The starting design was a helical minibinder of 65 residues that rested its second and third helices against the target, a bacterial addiction module antidote protein of the HigA family.

Target sequence: MHNPPHPGELLHDLWLEPMGLSITAAAKHLHVSRKTLSEIVNGKAAISSEMAVRLELAFGKSAASWLAHQAEYDLWQLKSKRQDLDITRLAPVAA

Starting sequence: MSEAEREAVEEVRRLFEAYLESGDEAALAELIRTVREKVEEYPGWELYLELRRFLKEALEAARRR

Modelled complex:
Amino acid sequence: MHNPPHPGELLHDLWLEPMGLSITAAAKHLHVSRKTLSEIVNGKAAISSEMAVRLELAFGKSAASWLAHQAEYDLWQLKSKRQDLDITRLAPVAA
Amino acid sequence: MSEAEREAVEEVRRLFEAYLESGDEAALAELIRTVREKVEEYPGWELYLELRRFLKEALEAARRR
């Protein structure tokens, strides 16, 4: 599996940029601080469930789909750390 | 990618080429709308990366006009 992009890139590329909508203006419409939205767009912060709902209301892409993209990104970020968790597969229950 | 996802890429490519040929704002709007629909229908990141290449080039072309 290739490295998935942070979902903030989708927000920027598919909505903000083609609409000519600044981070400041989008944040105002979403009723969040500019810093909050900027961190998401720049891949510094995750899309929370509440933010996913705000994005659905504003832009139409479903909250569940925003969260799915975030989950794929998060799991990829953990790929190099899986062995550090030191968890082995539990044996199946005997048939 | 699935065959359906490859068909989505081809559909978007045709819209992109139509916009480049015509310069029509309606064609650009259709391209944007279609990319958004495909990314919602097929939430895989691979499709998004393919489609965004067309969208970014179209937006660059629009700015030069």

All structures here were modeled, so every effect on binding is a prediction rather than a measurement.

Binder V35, V39, Y48 and L55 gathered around target L14, while binder R52, K56 and R63 formed salt bridges along an acidic stretch of the target, E9, D13 and E17. Binder W45 lay against the target's N-terminal loop, and binder E40 paired with target K61. Each step altered the parent sequence, meaning the best design up to that point.

## Step 1: E40D and L55I

The replacements E40D and L55I left predicted affinity about the same. The shorter D40 kept the hydrogen bonds to target S62 and S65 but lost the salt bridge to K61, and I55 only grazed target L14. Neither replacement was kept.

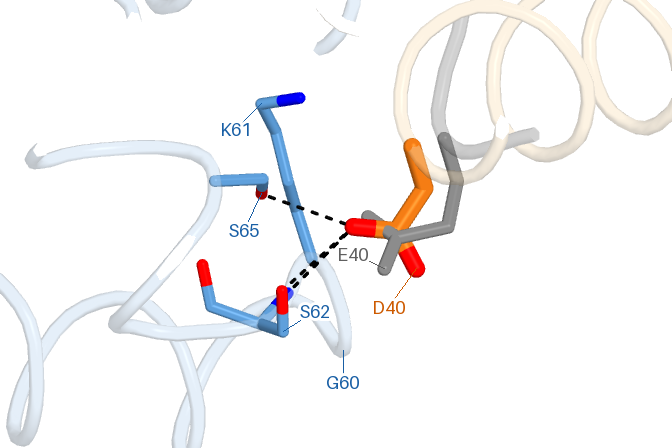
E40D near target G60, K61, S62 and S65, with the old side chain gray, the new one orange and target residues blue. These views use one predicted model apiece and draw its polar contacts as dashes; some don't hold up in repeat predictions, and the text doesn't count them.

## Step 2: P43S and Y48L

Together, P43S and Y48L were computed to be neutral, and the parent sequence stood. Leucine gave up the tyrosine's hydrogen bonds to target E9 and D13, and position 43 lost its backbone bond to target H69. New packing elsewhere, including binder L49 against target P5, may have compensated.

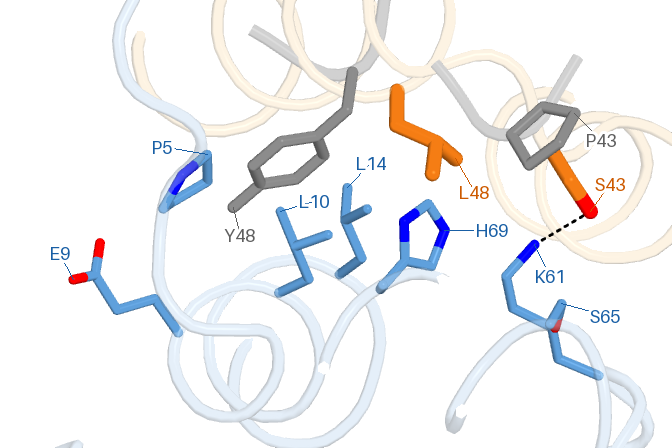
Y48L and P43S among target P5, E9, L10, L14 and H69.

## Step 3: V39L and L59K

Predicted affinity fell with V39L and L59K. L39 made backbone hydrogen bonds to target K61 and H69 but no longer rested on L14, while K59 traded contact with target P18 for a salt bridge to E17. The polar gains perhaps failed to repay the lost nonpolar packing.

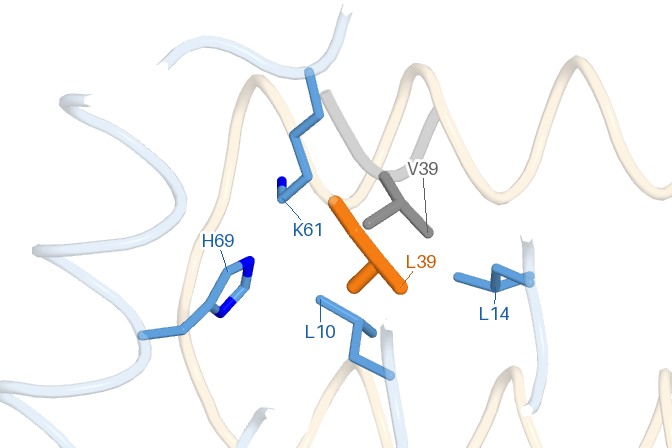
V39L beside target L10, L14, K61 and H69.

## Step 4: R36V and V39N

The calculation strongly disfavored R36V with V39N. Valine still touched target W15, but its side chain could not replace arginine's hydrogen bond to the L14 backbone. N39 bonded to target K61, yet placed a polar amide against nonpolar L14. Either replacement could have been responsible.

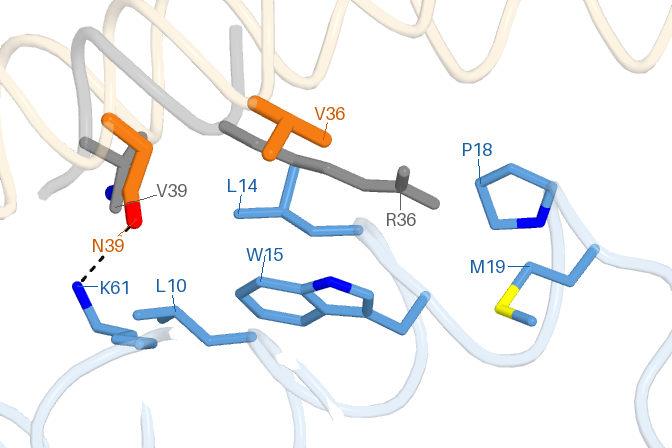
V39N and R36V near target L14, W15, P18 and K61.

## Step 5: R36Q and W45I

R36Q and W45I were predicted to improve binding, and both entered the parent sequence. Glutamine preserved the hydrogen bond to the target L14 backbone and the contact with W15, without carrying a charge. Where tryptophan had covered target H2, P4 and P5, isoleucine touched P4, H69 and E72, bridging loop and helix. This step alone could not divide the credit.

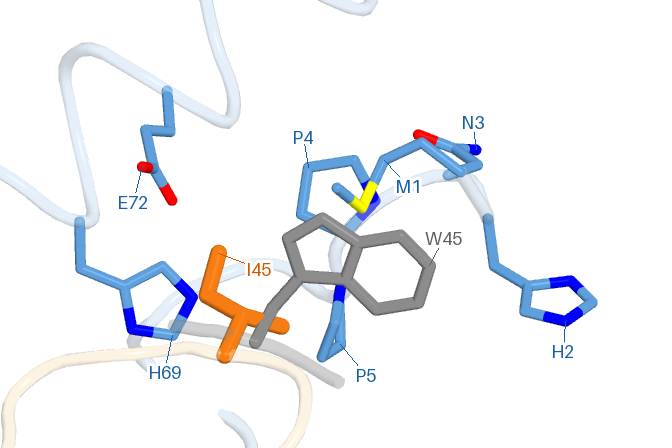
W45I with target H2, P4, P5, H69 and E72.

## Step 6: V39A

With V39A, predicted affinity rose, and alanine was carried forward. It stayed against target W15 while letting go of L14, and binder L49 gained contact with target M1. A smaller side chain may have let the helices settle more comfortably, and alanine also suits a helix better than valine does.

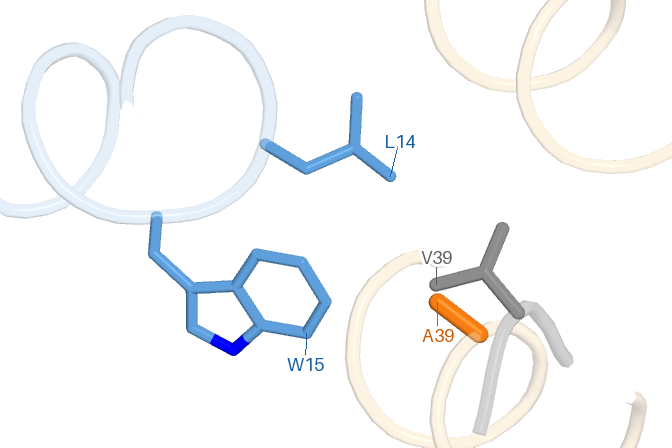
V39A next to target L14 and W15.

## Step 7: R52K

R52K was computed to be highly unfavorable. Lysine retained the salt bridges to target E9 and D13, losing only the packing against L14. Arginine's broad guanidinium group may have engaged the two acids with better geometry, but the contacts alone did not explain so large an effect.

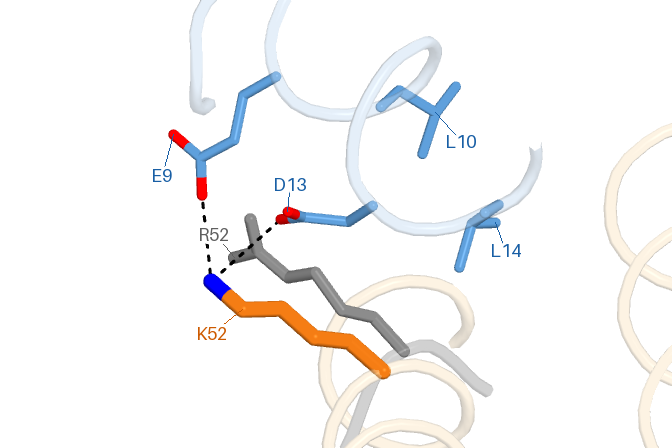
R52K facing target E9, L10, D13 and L14.

## Step 8: A29R and E40R

The calculation favored A29R with E40R, giving a new parent sequence. R40 left target K61, stayed against G60 and hydrogen-bonded to the backbone of F59, whose carbonyl is a natural partner for arginine. Binder Y48 also gained contacts with target P5 and the L10 backbone. R29 had no lasting contact, making R40 the likelier contributor, though neither was tested alone.

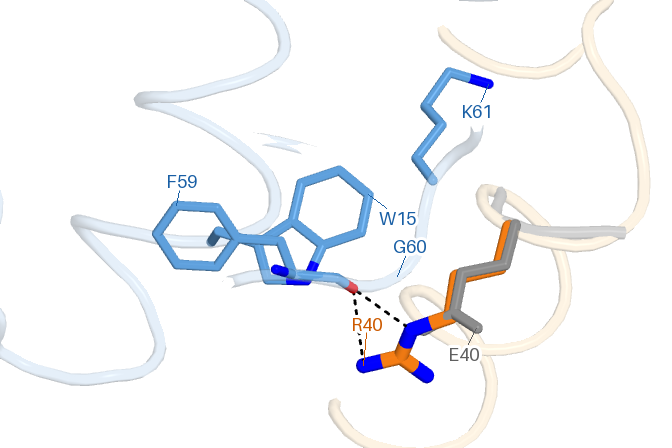
E40R near target W15, F59, G60 and K61.

## Step 9: P43D

P43D made little difference to predicted affinity and was not retained. Proline had only brushed the target, whereas aspartate hydrogen-bonded to target S65. Binder Y48, however, lost its newly gained contacts, which may have canceled any benefit.

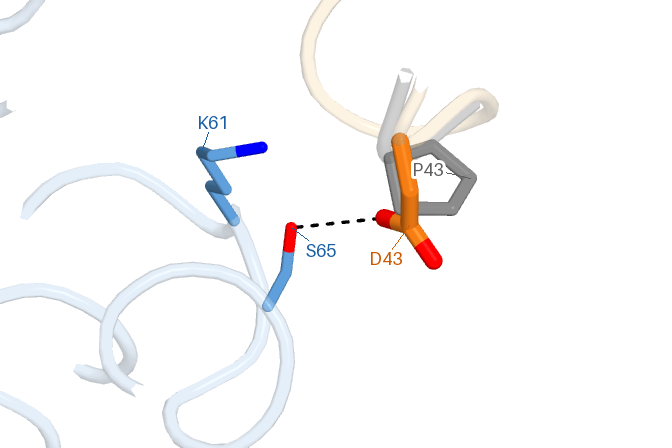
P43D beside target K61 and S65.

## Step 10: E21R and L51I

Predicted binding held steady after E21R and L51I, so the parent sequence stayed. Position 21, on the first helix, had no stable target contact before or after, and I51 merely skimmed target L14. Both appeared peripheral to the interface.

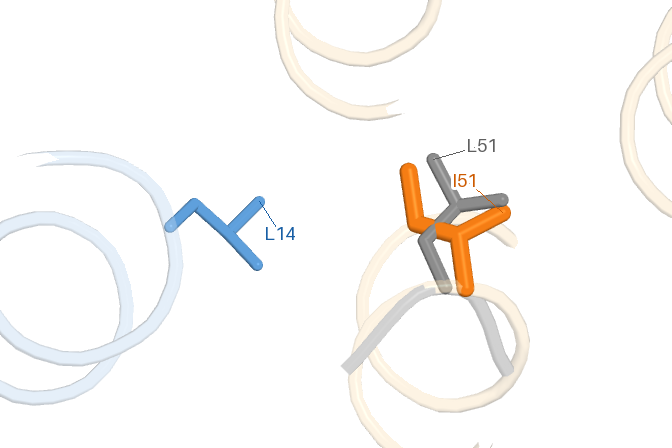
L51I near target L14.

## Step 11: Q36V

Predicted affinity fell sharply with Q36V. The hydrogen bond to the target L14 backbone disappeared, and packing against W15 dwindled to a light touch. As step 4 had hinted, this site seemed to need a side chain with both reach and a hydrogen-bond donor.

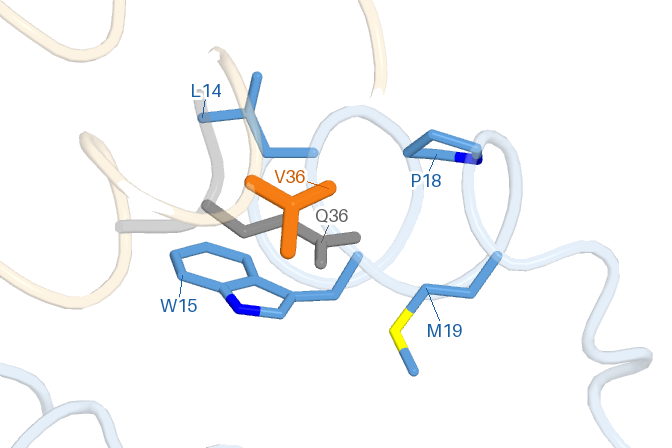
Q36V among target L14, W15, P18 and M19.

## Step 12: Q36R

Restoring the starting residue through Q36R was predicted to impair binding severely. Arginine lay against target W15 but missed the L14 backbone, although it had bonded there in the starting design. Glutamine apparently fitted the remodeled interface better, so having a donor was not enough without the right placement.

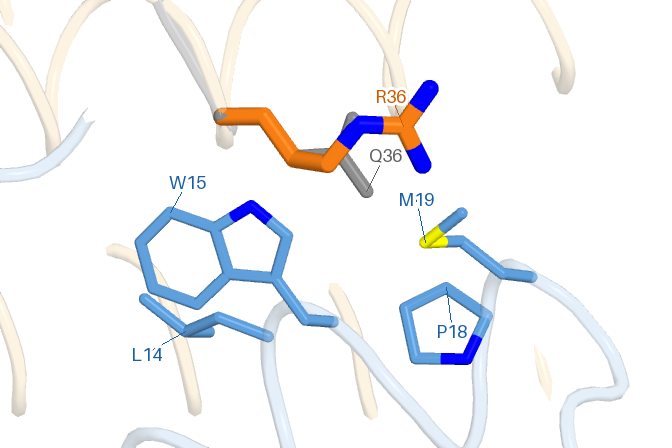
Q36R among target L14, W15, P18 and M19.

## Step 13: Y48R

Y48R was neither favored nor disfavored by the calculation, and tyrosine remained. Arginine kept contact with target L10 but lost the hydrogen bonds to L10 and D13, and brought its positive charge close to target K61. The contacts did not explain this tolerance, though extra packing by binder R52 may have helped.

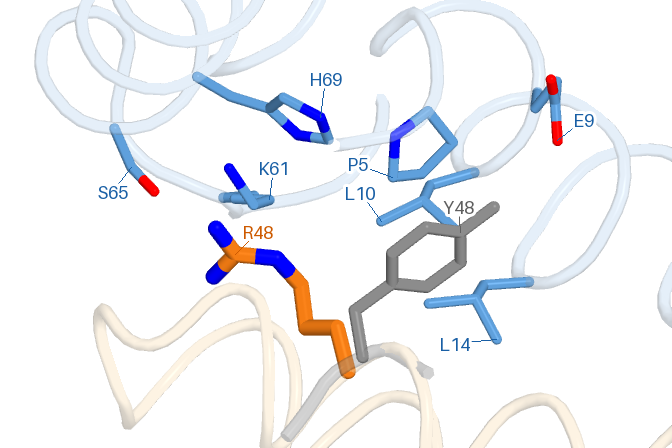
Y48R surrounded by target P5, L10, L14, K61 and H69.

## Step 14: R40K and R52T

Combining R40K and R52T caused a large fall in predicted affinity. K40 lacked the hydrogen bond to the target F59 backbone, and the short, neutral T52 lost both salt bridges to target E9 and D13. Step 7 suggested that position 52 was sensitive, but both replacements may have contributed.

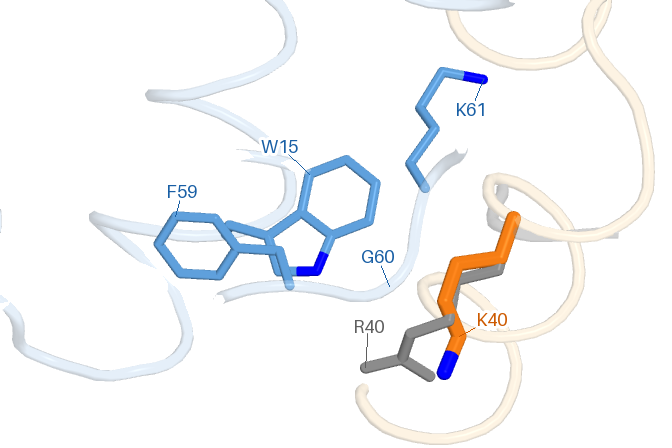
R40K near target W15, F59, G60 and K61.

## Step 15: I45H and L59N

I45H with L59N was strongly disfavored by the calculation. Histidine hydrogen-bonded to target E72 but gave up packing against M1 and H69. Asparagine scarcely reached target E17, where leucine had covered both E17 and P18. Polar groups seemed poor substitutes for hydrophobic contact at one or both sites.

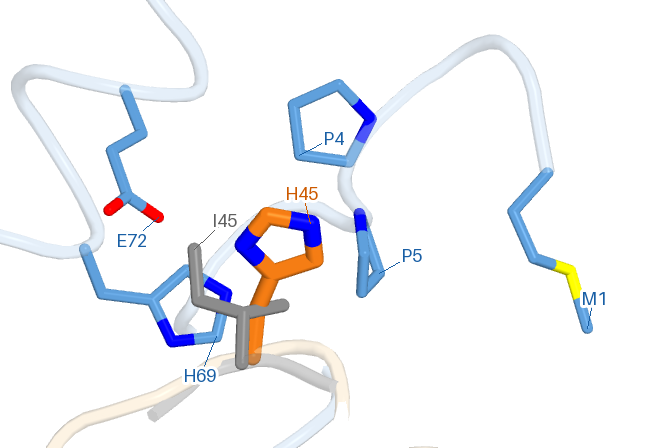
I45H with target M1, P4, P5, H69 and E72.

## Step 16: E41R

The charge reversal E41R left predicted affinity essentially unchanged and was not adopted. Neither side chain made steady contact with the target, and the result suggested that simply adding positive charge to the second helix offered little.

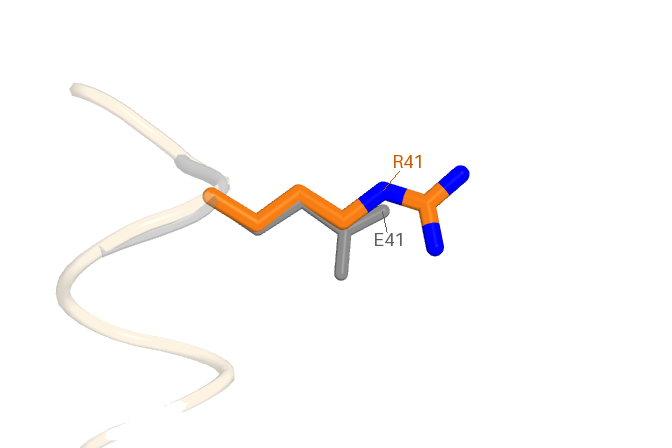
E41R, with no target residue close enough to be drawn.

## Step 17: R40H and I45S

The pair R40H and I45S was computed to be very unfavorable. Histidine exchanged the bond to target F59 for bonds to the G60 and S62 backbones. Serine touched only target P4, and binder L49 lost target M1, so thinner packing around the target's N-terminus was a plausible cause.

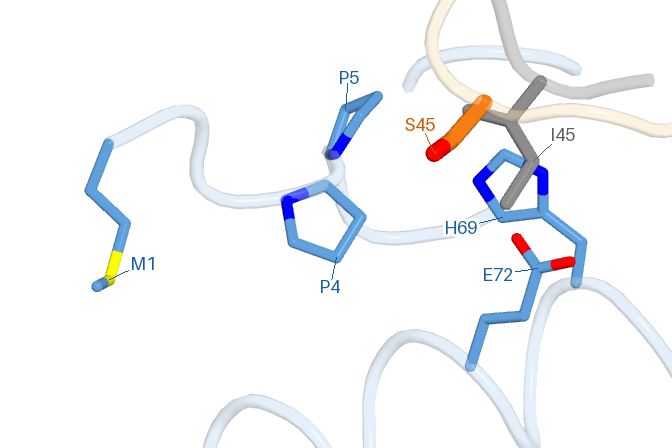
I45S with target M1, P4, P5, H69 and E72.

## Step 18: R40E and I45T

R40E and I45T were predicted to impair binding. Glutamate could not donate a hydrogen bond to the target F59 backbone. Threonine touched target M1 and P5 and hydrogen-bonded to H69 and E72, where isoleucine had packed. The new bonds apparently did not cover the combined losses.

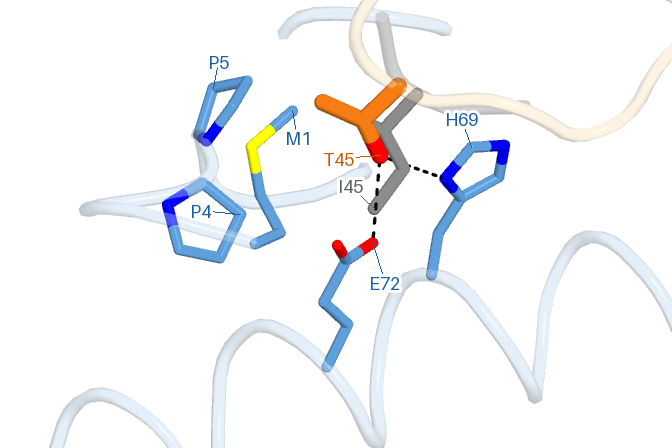
I45T with target M1, P4, P5, H69 and E72.

## The resulting design

The best design was the parent sequence established in step 8, carrying A29R, R36Q, V39A, E40R and W45I. Its predicted binding was far better than that of the starting design, and its interface was modeled with confidence.

Final sequence: MSEAEREAVEEVRRLFEAYLESGDEAALRELIRTVQEKAREYPGIELYLELRRFLKEALEAARRR

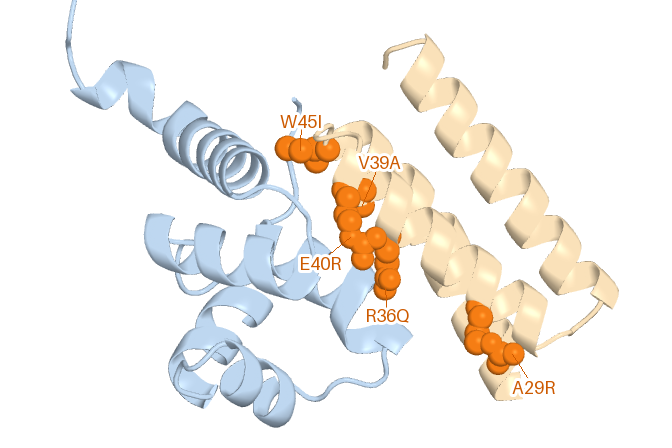
The final complex, with the target pale blue, the binder pale orange and side chains that differ from the start as orange spheres.

The predictions favored a binder that covered target L14, W15 and P18 with nonpolar side chains at positions 32, 35, 39, 55 and 59, with a small alanine at 39. Binder I45 and L49 extended this cover to the target's N-terminal loop. The preferred polar contacts ran from binder Q36 and R40 to the backbones of target L14 and F59, and from binder R52 and K56 to the target's acidic E9, D13 and E17. Binder Y48 touched much of the site yet tolerated replacement, as did position 43.

The changes to avoid, by these calculations, were valine or arginine in place of Q36 and even a conservative lysine in place of R52. Polar residues at 45 or 59 and the loss of R40 were also disfavored, though only tested in pairs. Overall, the predictions favored snug hydrophobic packing bordered by well-placed hydrogen-bond donors, with arginine facing the target's acidic patch.